The binder covered a mostly helical face of its target, where exposed methionine and leucine side chains lay among charged residues, bordered by arginine-bearing loops. The target was 26S protease regulatory subunit 8 homolog B-like from Gossypium (cotton), possibly a single domain of it, and the binder was a 93-residue minibinder.

Target sequence: MQSRFDILKIHSRRMNLMRGIDLKKIAEKMNGASGAELKAVCTESGMFALRERRVHVTQEDFEMAVAKVMKKESEKNMSLRKLWK

Starting binder sequence: SDDALIDILIGGVVEPDEPPEALREMAEIILEYVEDFRADPAAKELGDRAFAIYEEIRDNRGLSHDEVRELMRAVMRLISDAEGAVDAARAAQ

Here is the predicted structure of the unmutated complex.
């Protein structure tokens, strides 16, 4: 949905993003997401950058954040993220 | 510095003119990291300190946006320090 892309653009515009990030691809991975989940993806991607002491958020940060946020609904079925840590 | 990175992250997600509730919503997302560190012996002390600050953010409804933002900065610095403690413990084992 086009509004998901617009929400991501608004929140990510103020973030310190790496050049070339494809927010349309990120929005496509968030089918059915609420505005709160879109804001959560922005926060989670920033946390990945913070934990690695980077000033810029990357495409990979967003992709990992999407996987985390969107898999929250299915986390009851599997604890795979916990094992991977 | 960690302060610069933290300011960029908070500023990217929550605008300065938003009500303090926007920062409290962000704190709810951050809580997952705090709880993870509280469960790890290498980071438990730092996680407990971060949780105490999170409780102040959650419970003190009279705080201004700037006051909540300063508390959020403190939580995120503790998270950064906690990650370092976990990394150091893993490297030793």
């Amino acid at each position: 949905m086009q509004s998901r892309f617009d929400i991501l653009k608004i929140h990510s515009r103020r973030m310190n993003l790496m050049r070339g990030i494809d927010l349309k691809k990120i929005a496509e991975k968030m089918n059915g997401a609420s505005g709160a989940e879109l804001k959560a993806v922005c926060t989670e991607s920033g946390m990945f950058a913070l934990r690695e002491r980077r000033v810029h958020v990357t495409q990979e940060d967003f992709e990992m954040a999407v996987a985390k946020v969107m898999k929250k609904e299915s986390e009851k079925n599997m604890s795979l993220r916990k094992l991977w840590k | 510095s960690d302060d610069a990175l933290i300011d960029i992250l908070i500023g990217g997600v929550v605008e300065p003119d938003e009500p303090p509730e926007a920062l409290r919503e962000m704190a709810e997302i951050i809580l997952e990291y705090v709880e993870d560190f509280r469960a790890d012996p290498a980071a438990k002390e730092l996680g407990d300190r971060a949780f105490a600050i999170y409780e102040e953010i959650r419970d003190n409804r009279g705080l201004s946006h700037d006051e909540v933002r300063e508390l959020m900065r403190a939580v995120m610095r503790l998270i950064s320090d906690a990650e370092g403690a976990v990394d150091a413990a893993r490297a030793a084992q």

In the starting complex, binder helix 1 ran across target residues including C42, G46 and L50, helix 2 lay over T43, E44 and M47, and helix 4 reached M47, R51 and R53. All structures and effects on binding described here were computed, not measured. Each step was compared with the parent sequence, meaning the best design up to that point.

## Step 1: E15P+D36R

E15P+D36R made the binder less sticky toward the target in the prediction. Binder loop residue E15 had formed a salt bridge with target R14, while D36 in helix 2 had no steady partner. The variant could not be placed with confidence. Losing the bridge or stiffening the loop may have hurt, but the two substitutions were not separated.

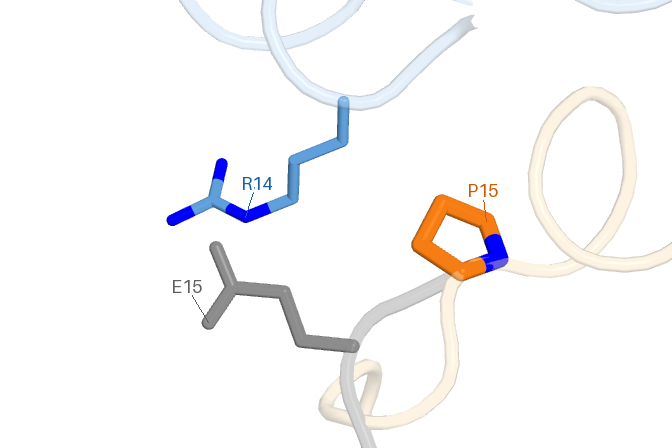
E15P laid onto the parent's pose, with the old side chain gray, the new one orange and target R14 blue. Throughout, dashed lines are the polar contacts of just the one model drawn; the text follows the consensus of the predictions, so the two can differ.

## Step 2: E83W

Against the parent sequence, E83W was predicted to bind far more strongly. In binder helix 4, glutamate had paired with target R51. Tryptophan gave up that salt bridge but lay against M47, L50 and R51, so its broad ring probably buried nonpolar surface that glutamate could not. Binder D87 now bridged to R51, R90 came near that same arginine, and E32 lost its bridge to target K68. E83W was carried forward.

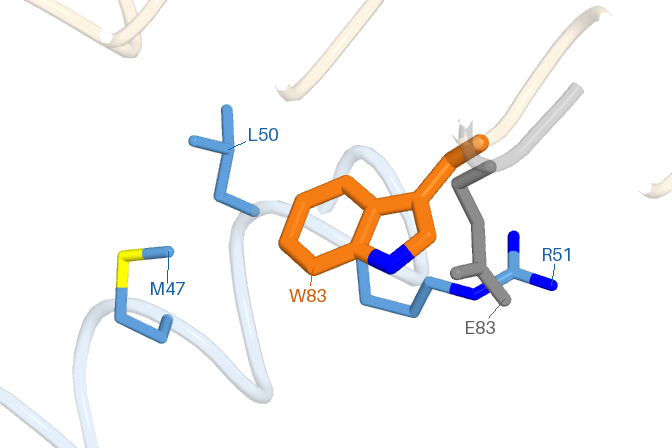
E83W with target M47, L50 and R51.

## Step 3: G11Q

For G11Q, computed affinity was similar to the parent's. The glycine in binder helix 1 had only grazed target R14, whereas glutamine made a backbone hydrogen bond to it. Such a bond may gain little where water competes for the same groups. Glycine was retained.

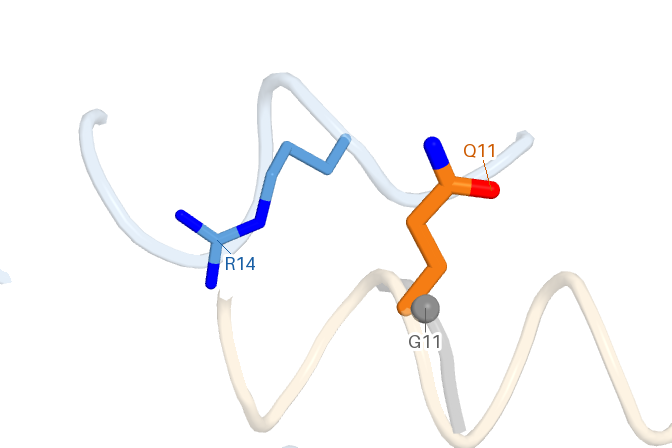
G11Q beside target R14.

## Step 4: W83D

The W83D variant's predicted affinity sank far below the parent's. Aspartate formed a salt bridge with target R51 but did not reach M47 or L50. Among other shifts, binder M76 lost contact with M47, and D87 lost its bridge to R51. A charge pair seemed a poor replacement for covering the nonpolar patch, and tryptophan stayed.

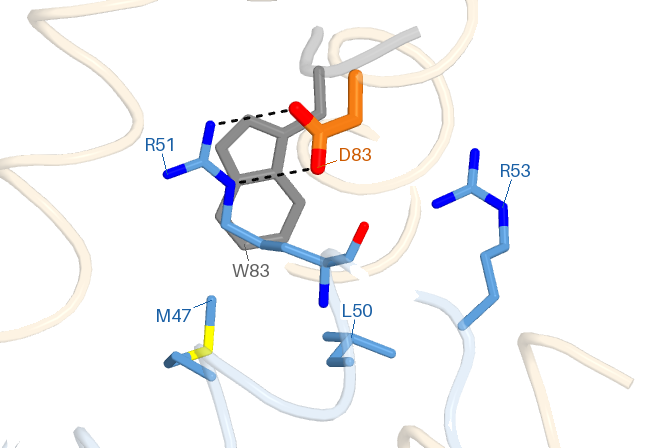
W83D with target M47, L50, R51 and R53.

## Step 5: R90D

With R90D, the complex was expected to form about as readily as before. Binder R90, in helix 4, had placed a positive charge near target R51. Aspartate removed that pairing without finding a steady partner of its own, suggesting that the repulsion had cost little. The substitution was not kept.

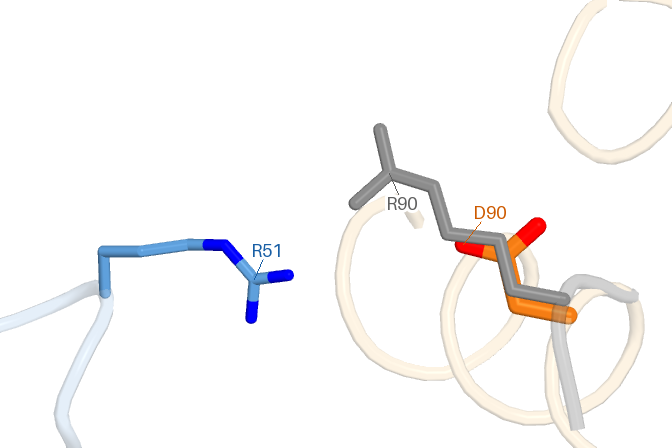
R90D near target R51.

## Step 6: I30L

The model indicated that I30L left the strength of the interface about unchanged. Both side chains rested on target M47 from binder helix 2, although binder M76 lost its own contact with that methionine. The site appeared to accept either of these similarly sized nonpolar shapes, and isoleucine remained.

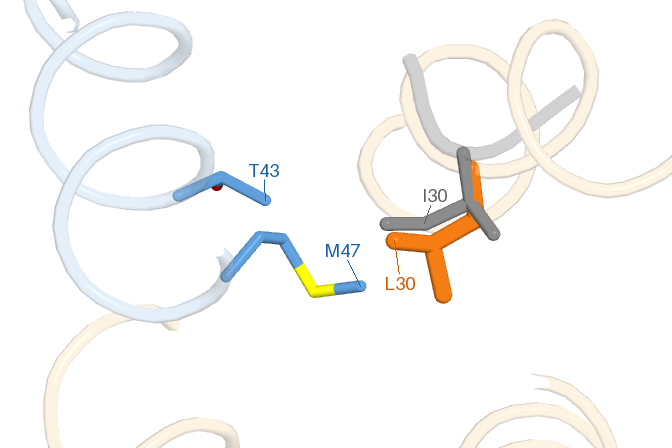
I30L with target T43 and M47.

## Step 7: G12W

G12W left the modelled binder about as sticky as its parent. Where the helix 1 glycine had only brushed the target, tryptophan made backbone hydrogen bonds to target H11 and R14 and touched H11, M15, L17, M18, C42 and F62. Binder I29 gained contact with target K39, while I8 lost target N16. The contacts did not explain why so much added packing brought no benefit. G12W was set aside.

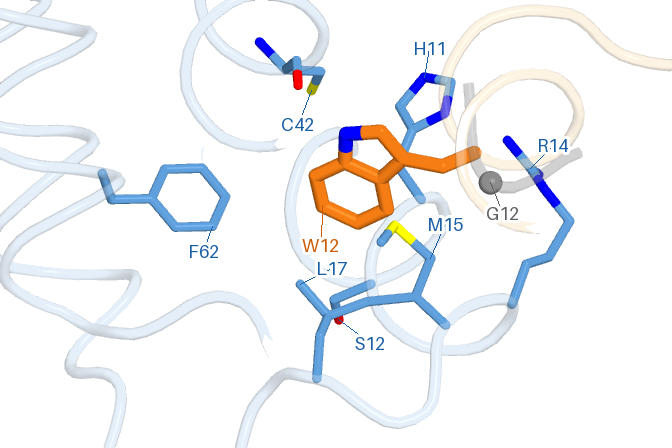
G12W among target H11, R14, M15, L17, C42 and F62.

## Step 8: E32K

Compared with the parent sequence, E32K was roughly equivalent in predicted binding. Binder E32, in helix 2, had bridged to target K72 while sitting close to the negative E44. Lysine made no steady contact, so the loss of an attraction may have offset the relief of a repulsion. Glutamate was retained.

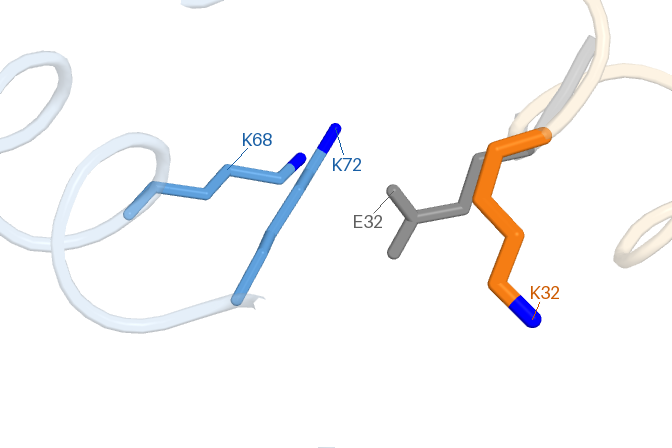
E32K with target K68 and K72.

## Step 9: D87P

The computed affinity of D87P was close to the parent's. Proline removed the salt bridge between binder position 87 and target R51 and made no lasting contact in return. The bridge was probably dispensable, and proline, which usually disrupts helices, may have been tolerated because it lay toward the end of helix 4. The parent was unchanged.

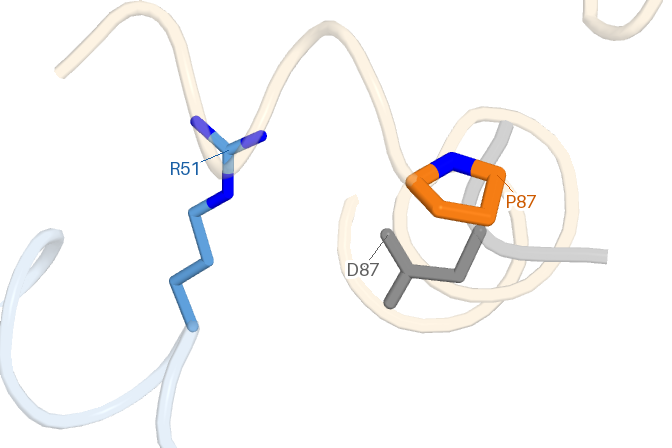
D87P beside target R51.

## Step 10: W83R

Predicted affinity for W83R fell far below that of the parent, and no reliable pose emerged. Arginine is long, but it lacks the aromatic face that had covered target M47 and L50, and it would bring a positive charge toward R51. Size alone seemed insufficient at this binder position, so W83 stayed.

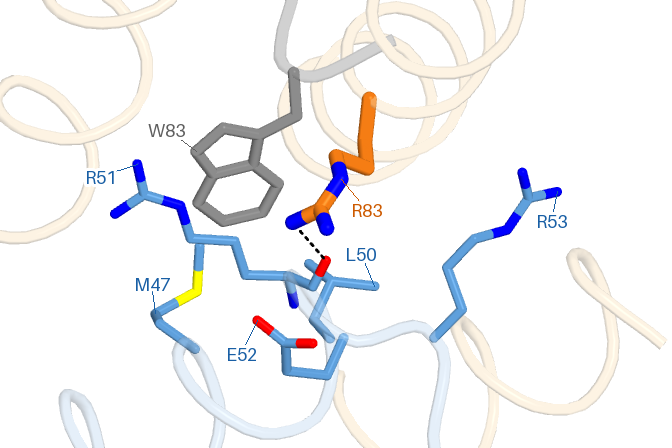
W83R with target M47, L50, R51, E52 and R53.

## Step 11: L9F+I30R

With L9F+I30R, the complex was expected to form less readily. In binder helix 1, F9 kept the contact with target G46 and added L50, but L5 and I6 both lost L50, and I8 lost target N16. Binder R30 still touched target M47. The ring may have displaced its neighbours, or a charge may have suited the methionine poorly. Neither substitution was tested alone, and neither was kept.

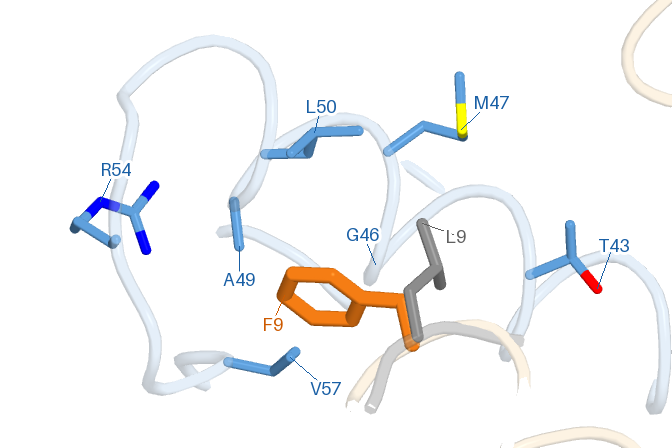
L9F with target T43, G46, M47, A49 and L50.

## Step 12: W83A

According to the model, W83A greatly weakened the interface, and the binder's placement became uncertain. Alanine's methyl group could hardly span target M47, L50 and R51. Because it introduced no charge, this result pointed to loss of the ring itself as the likely cost. Tryptophan was retained.

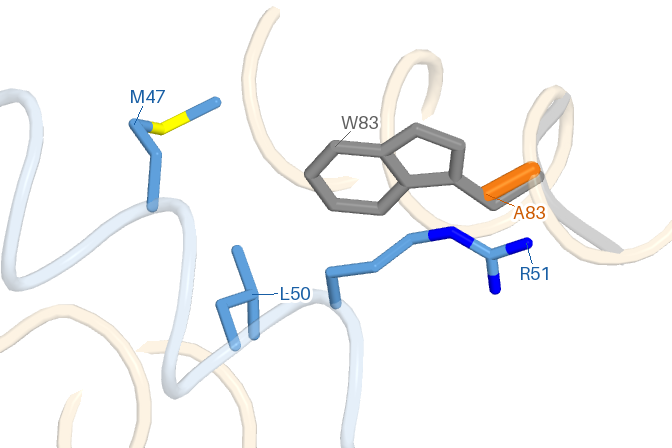
W83A laid onto the parent's pose, with target M47, L50 and R51.

## Step 13: V13Q

V13Q rendered the binder stickier in the prediction. Valine in binder helix 1 had rested against target K39. Glutamine instead lay on target T43, hydrogen bonding to its side chain and to the backbone of C42 and T43, while binder I8 lost target N16. The longer side chain's amide probably satisfied polar groups that valine could not. V13Q joined E83W in the parent sequence.

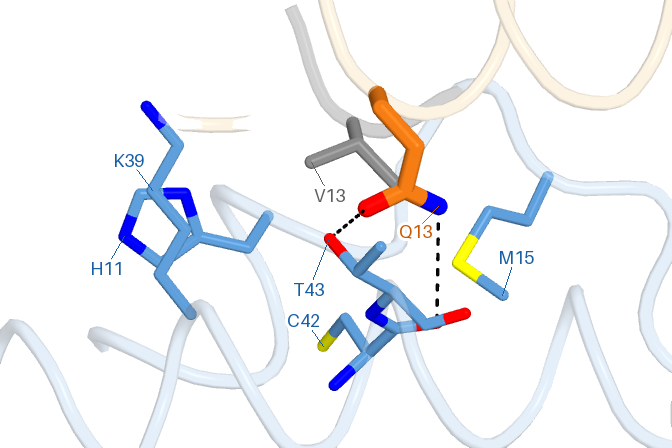
V13Q with target H11, M15, K39, C42 and T43.

## Step 14: G11Y+G12R

Against the new parent, G11Y+G12R was predicted to bind more weakly. Binder G11 had by now acquired a backbone hydrogen bond to target R14, which tyrosine lost, while R12 leaned on R14 and brought two arginines together. Binder I8 gained contacts with target N16 and V55, but Q13 no longer packed against T43, nor I30 against M47. The added bulk may have shifted helix 1, though the effect could not be assigned to either substitution. Both glycines stayed.

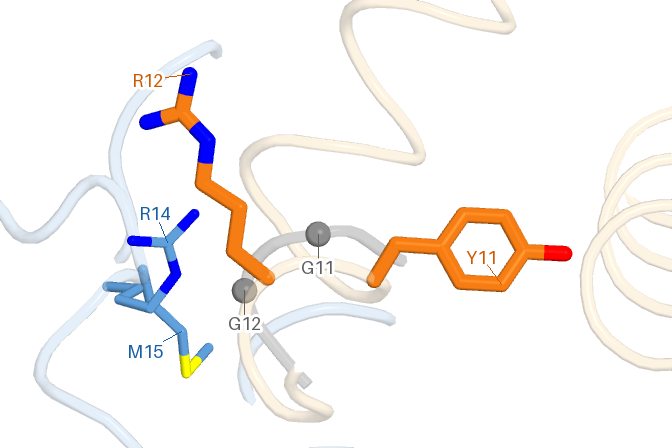
G11Y+G12R with target R14 and M15.

## Step 15: Y33I

For Y33I, computed affinity was far lower than the parent's. The tyrosine in binder helix 2 had hydrogen bonded to target E44 and K68 while lying against E44 and M47. The variant gave no trustworthy pose. Isoleucine has no polar group to offer those charged residues, which may account for the loss. Y33 was retained.

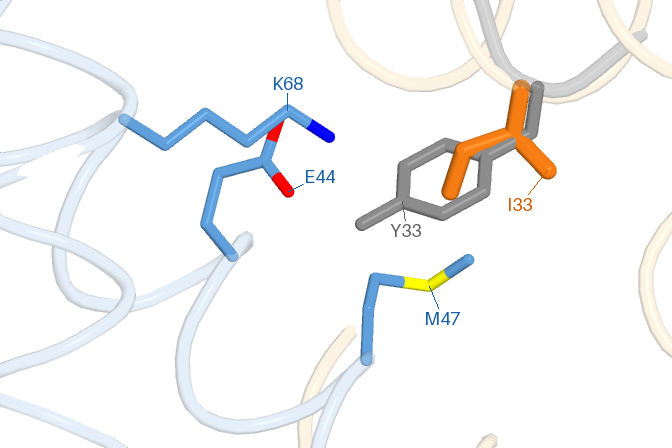
Y33I laid onto the parent's pose, with target E44, M47 and K68.

## Step 16: E15G+S80V

The predicted affinity of E15G+S80V rose above the parent's. Binder E15 had bridged to target R13 and rested on R14, which glycine only skimmed. In helix 4, S80V exchanged a hydrogen bond to target R53 for nonpolar contact with L50. Binder E18 gained a bridge to R14, I8 reached V55 and L9 reached M47, while L5 and I6 left L50. Valine may have extended the packing beside W83, or glycine may have let the loop settle differently. The two substitutions were carried forward together, their shares unresolved.

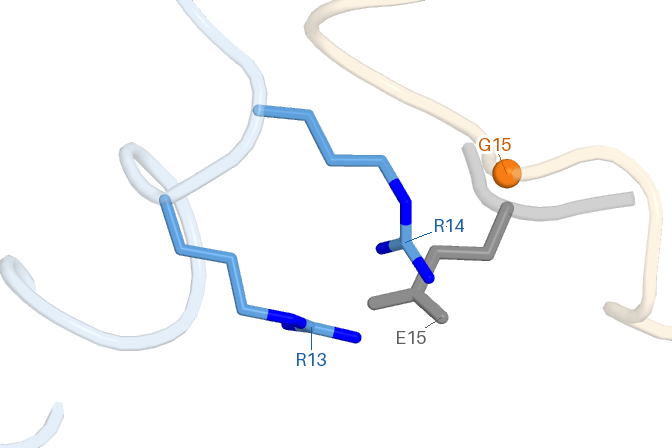
E15G with target R13 and R14.

## Step 17: Q13R

After Q13R, the complex was expected to form about as readily as the parent's. The binder's new arginine still touched and hydrogen bonded to target T43, and it also reached C42 and the backbone of H11. A long polar side chain able to bond with T43 seemed to be what glutamine and arginine shared. Q13 stayed.

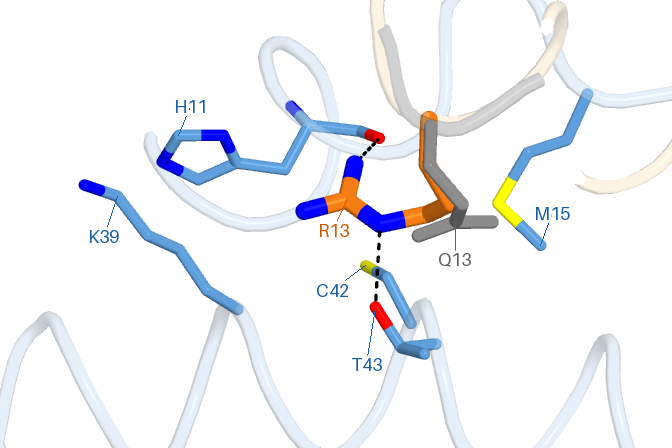
Q13R with target H11, M15, K39, C42 and T43.

## Step 18: Y33D

In the model, Y33D left the interface about as strong as before. Aspartate lost the ring's packing on target M47 and sat near the like-charged E44, but it formed a salt bridge with K68. Taken with Y33I, this suggested that a polar link to K68 mattered more than the ring, although the two variants had different parents. Y33D was not kept.

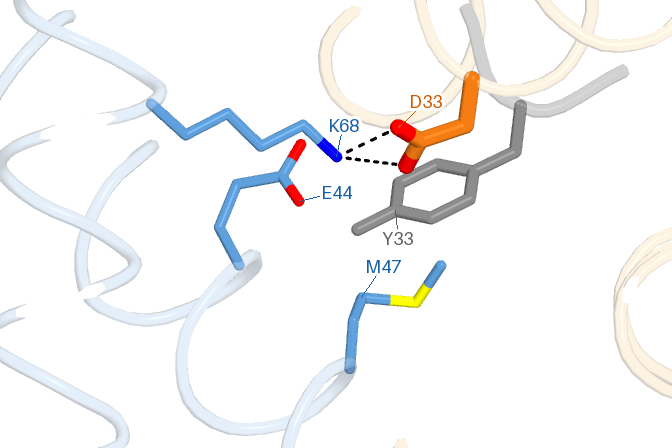
Y33D with target E44, M47 and K68.

## The resulting design

The best design overall carried V13Q+E15G+S80V+E83W. It ranked far above the start in predicted binding, and its interface was modelled with confidence.

Final binder sequence: SDDALIDILIGGQVGPDEPPEALREMAEIILEYVEDFRADPAAKELGDRAFAIYEEIRDNRGLSHDEVRELMRAVMRLIVDAWGAVDAARAAQ

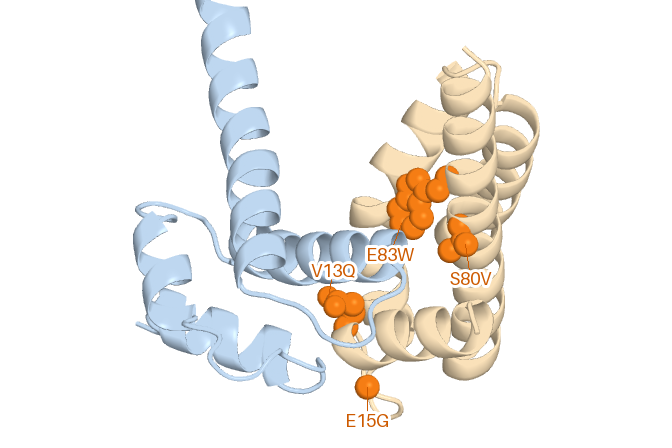
The whole final complex, with the target pale blue, the binder pale orange and side chains that differ from the start as orange spheres.

Above all, the predictions favored tryptophan at binder position 83, covering target M47, L50 and R51. Nonpolar side chains at binder positions 9, 30, 76, 79 and 80 surrounded the same patch. They also favored two polar anchors: glutamine or arginine at position 13 to bond with target T43, and tyrosine or aspartate at position 33 to engage target K68. G15 and V80 were favored as a pair.

The choices to avoid were charged or small residues at position 83, isoleucine at position 33, and the combinations E15P+D36R, L9F+I30R and G11Y+G12R. Altering the charges at binder positions 32, 87 and 90, or adding contacts singly at 11 and 12, made little predicted difference. What the modelled target chiefly rewarded was a covered nonpolar patch with well-matched polar partners beside it.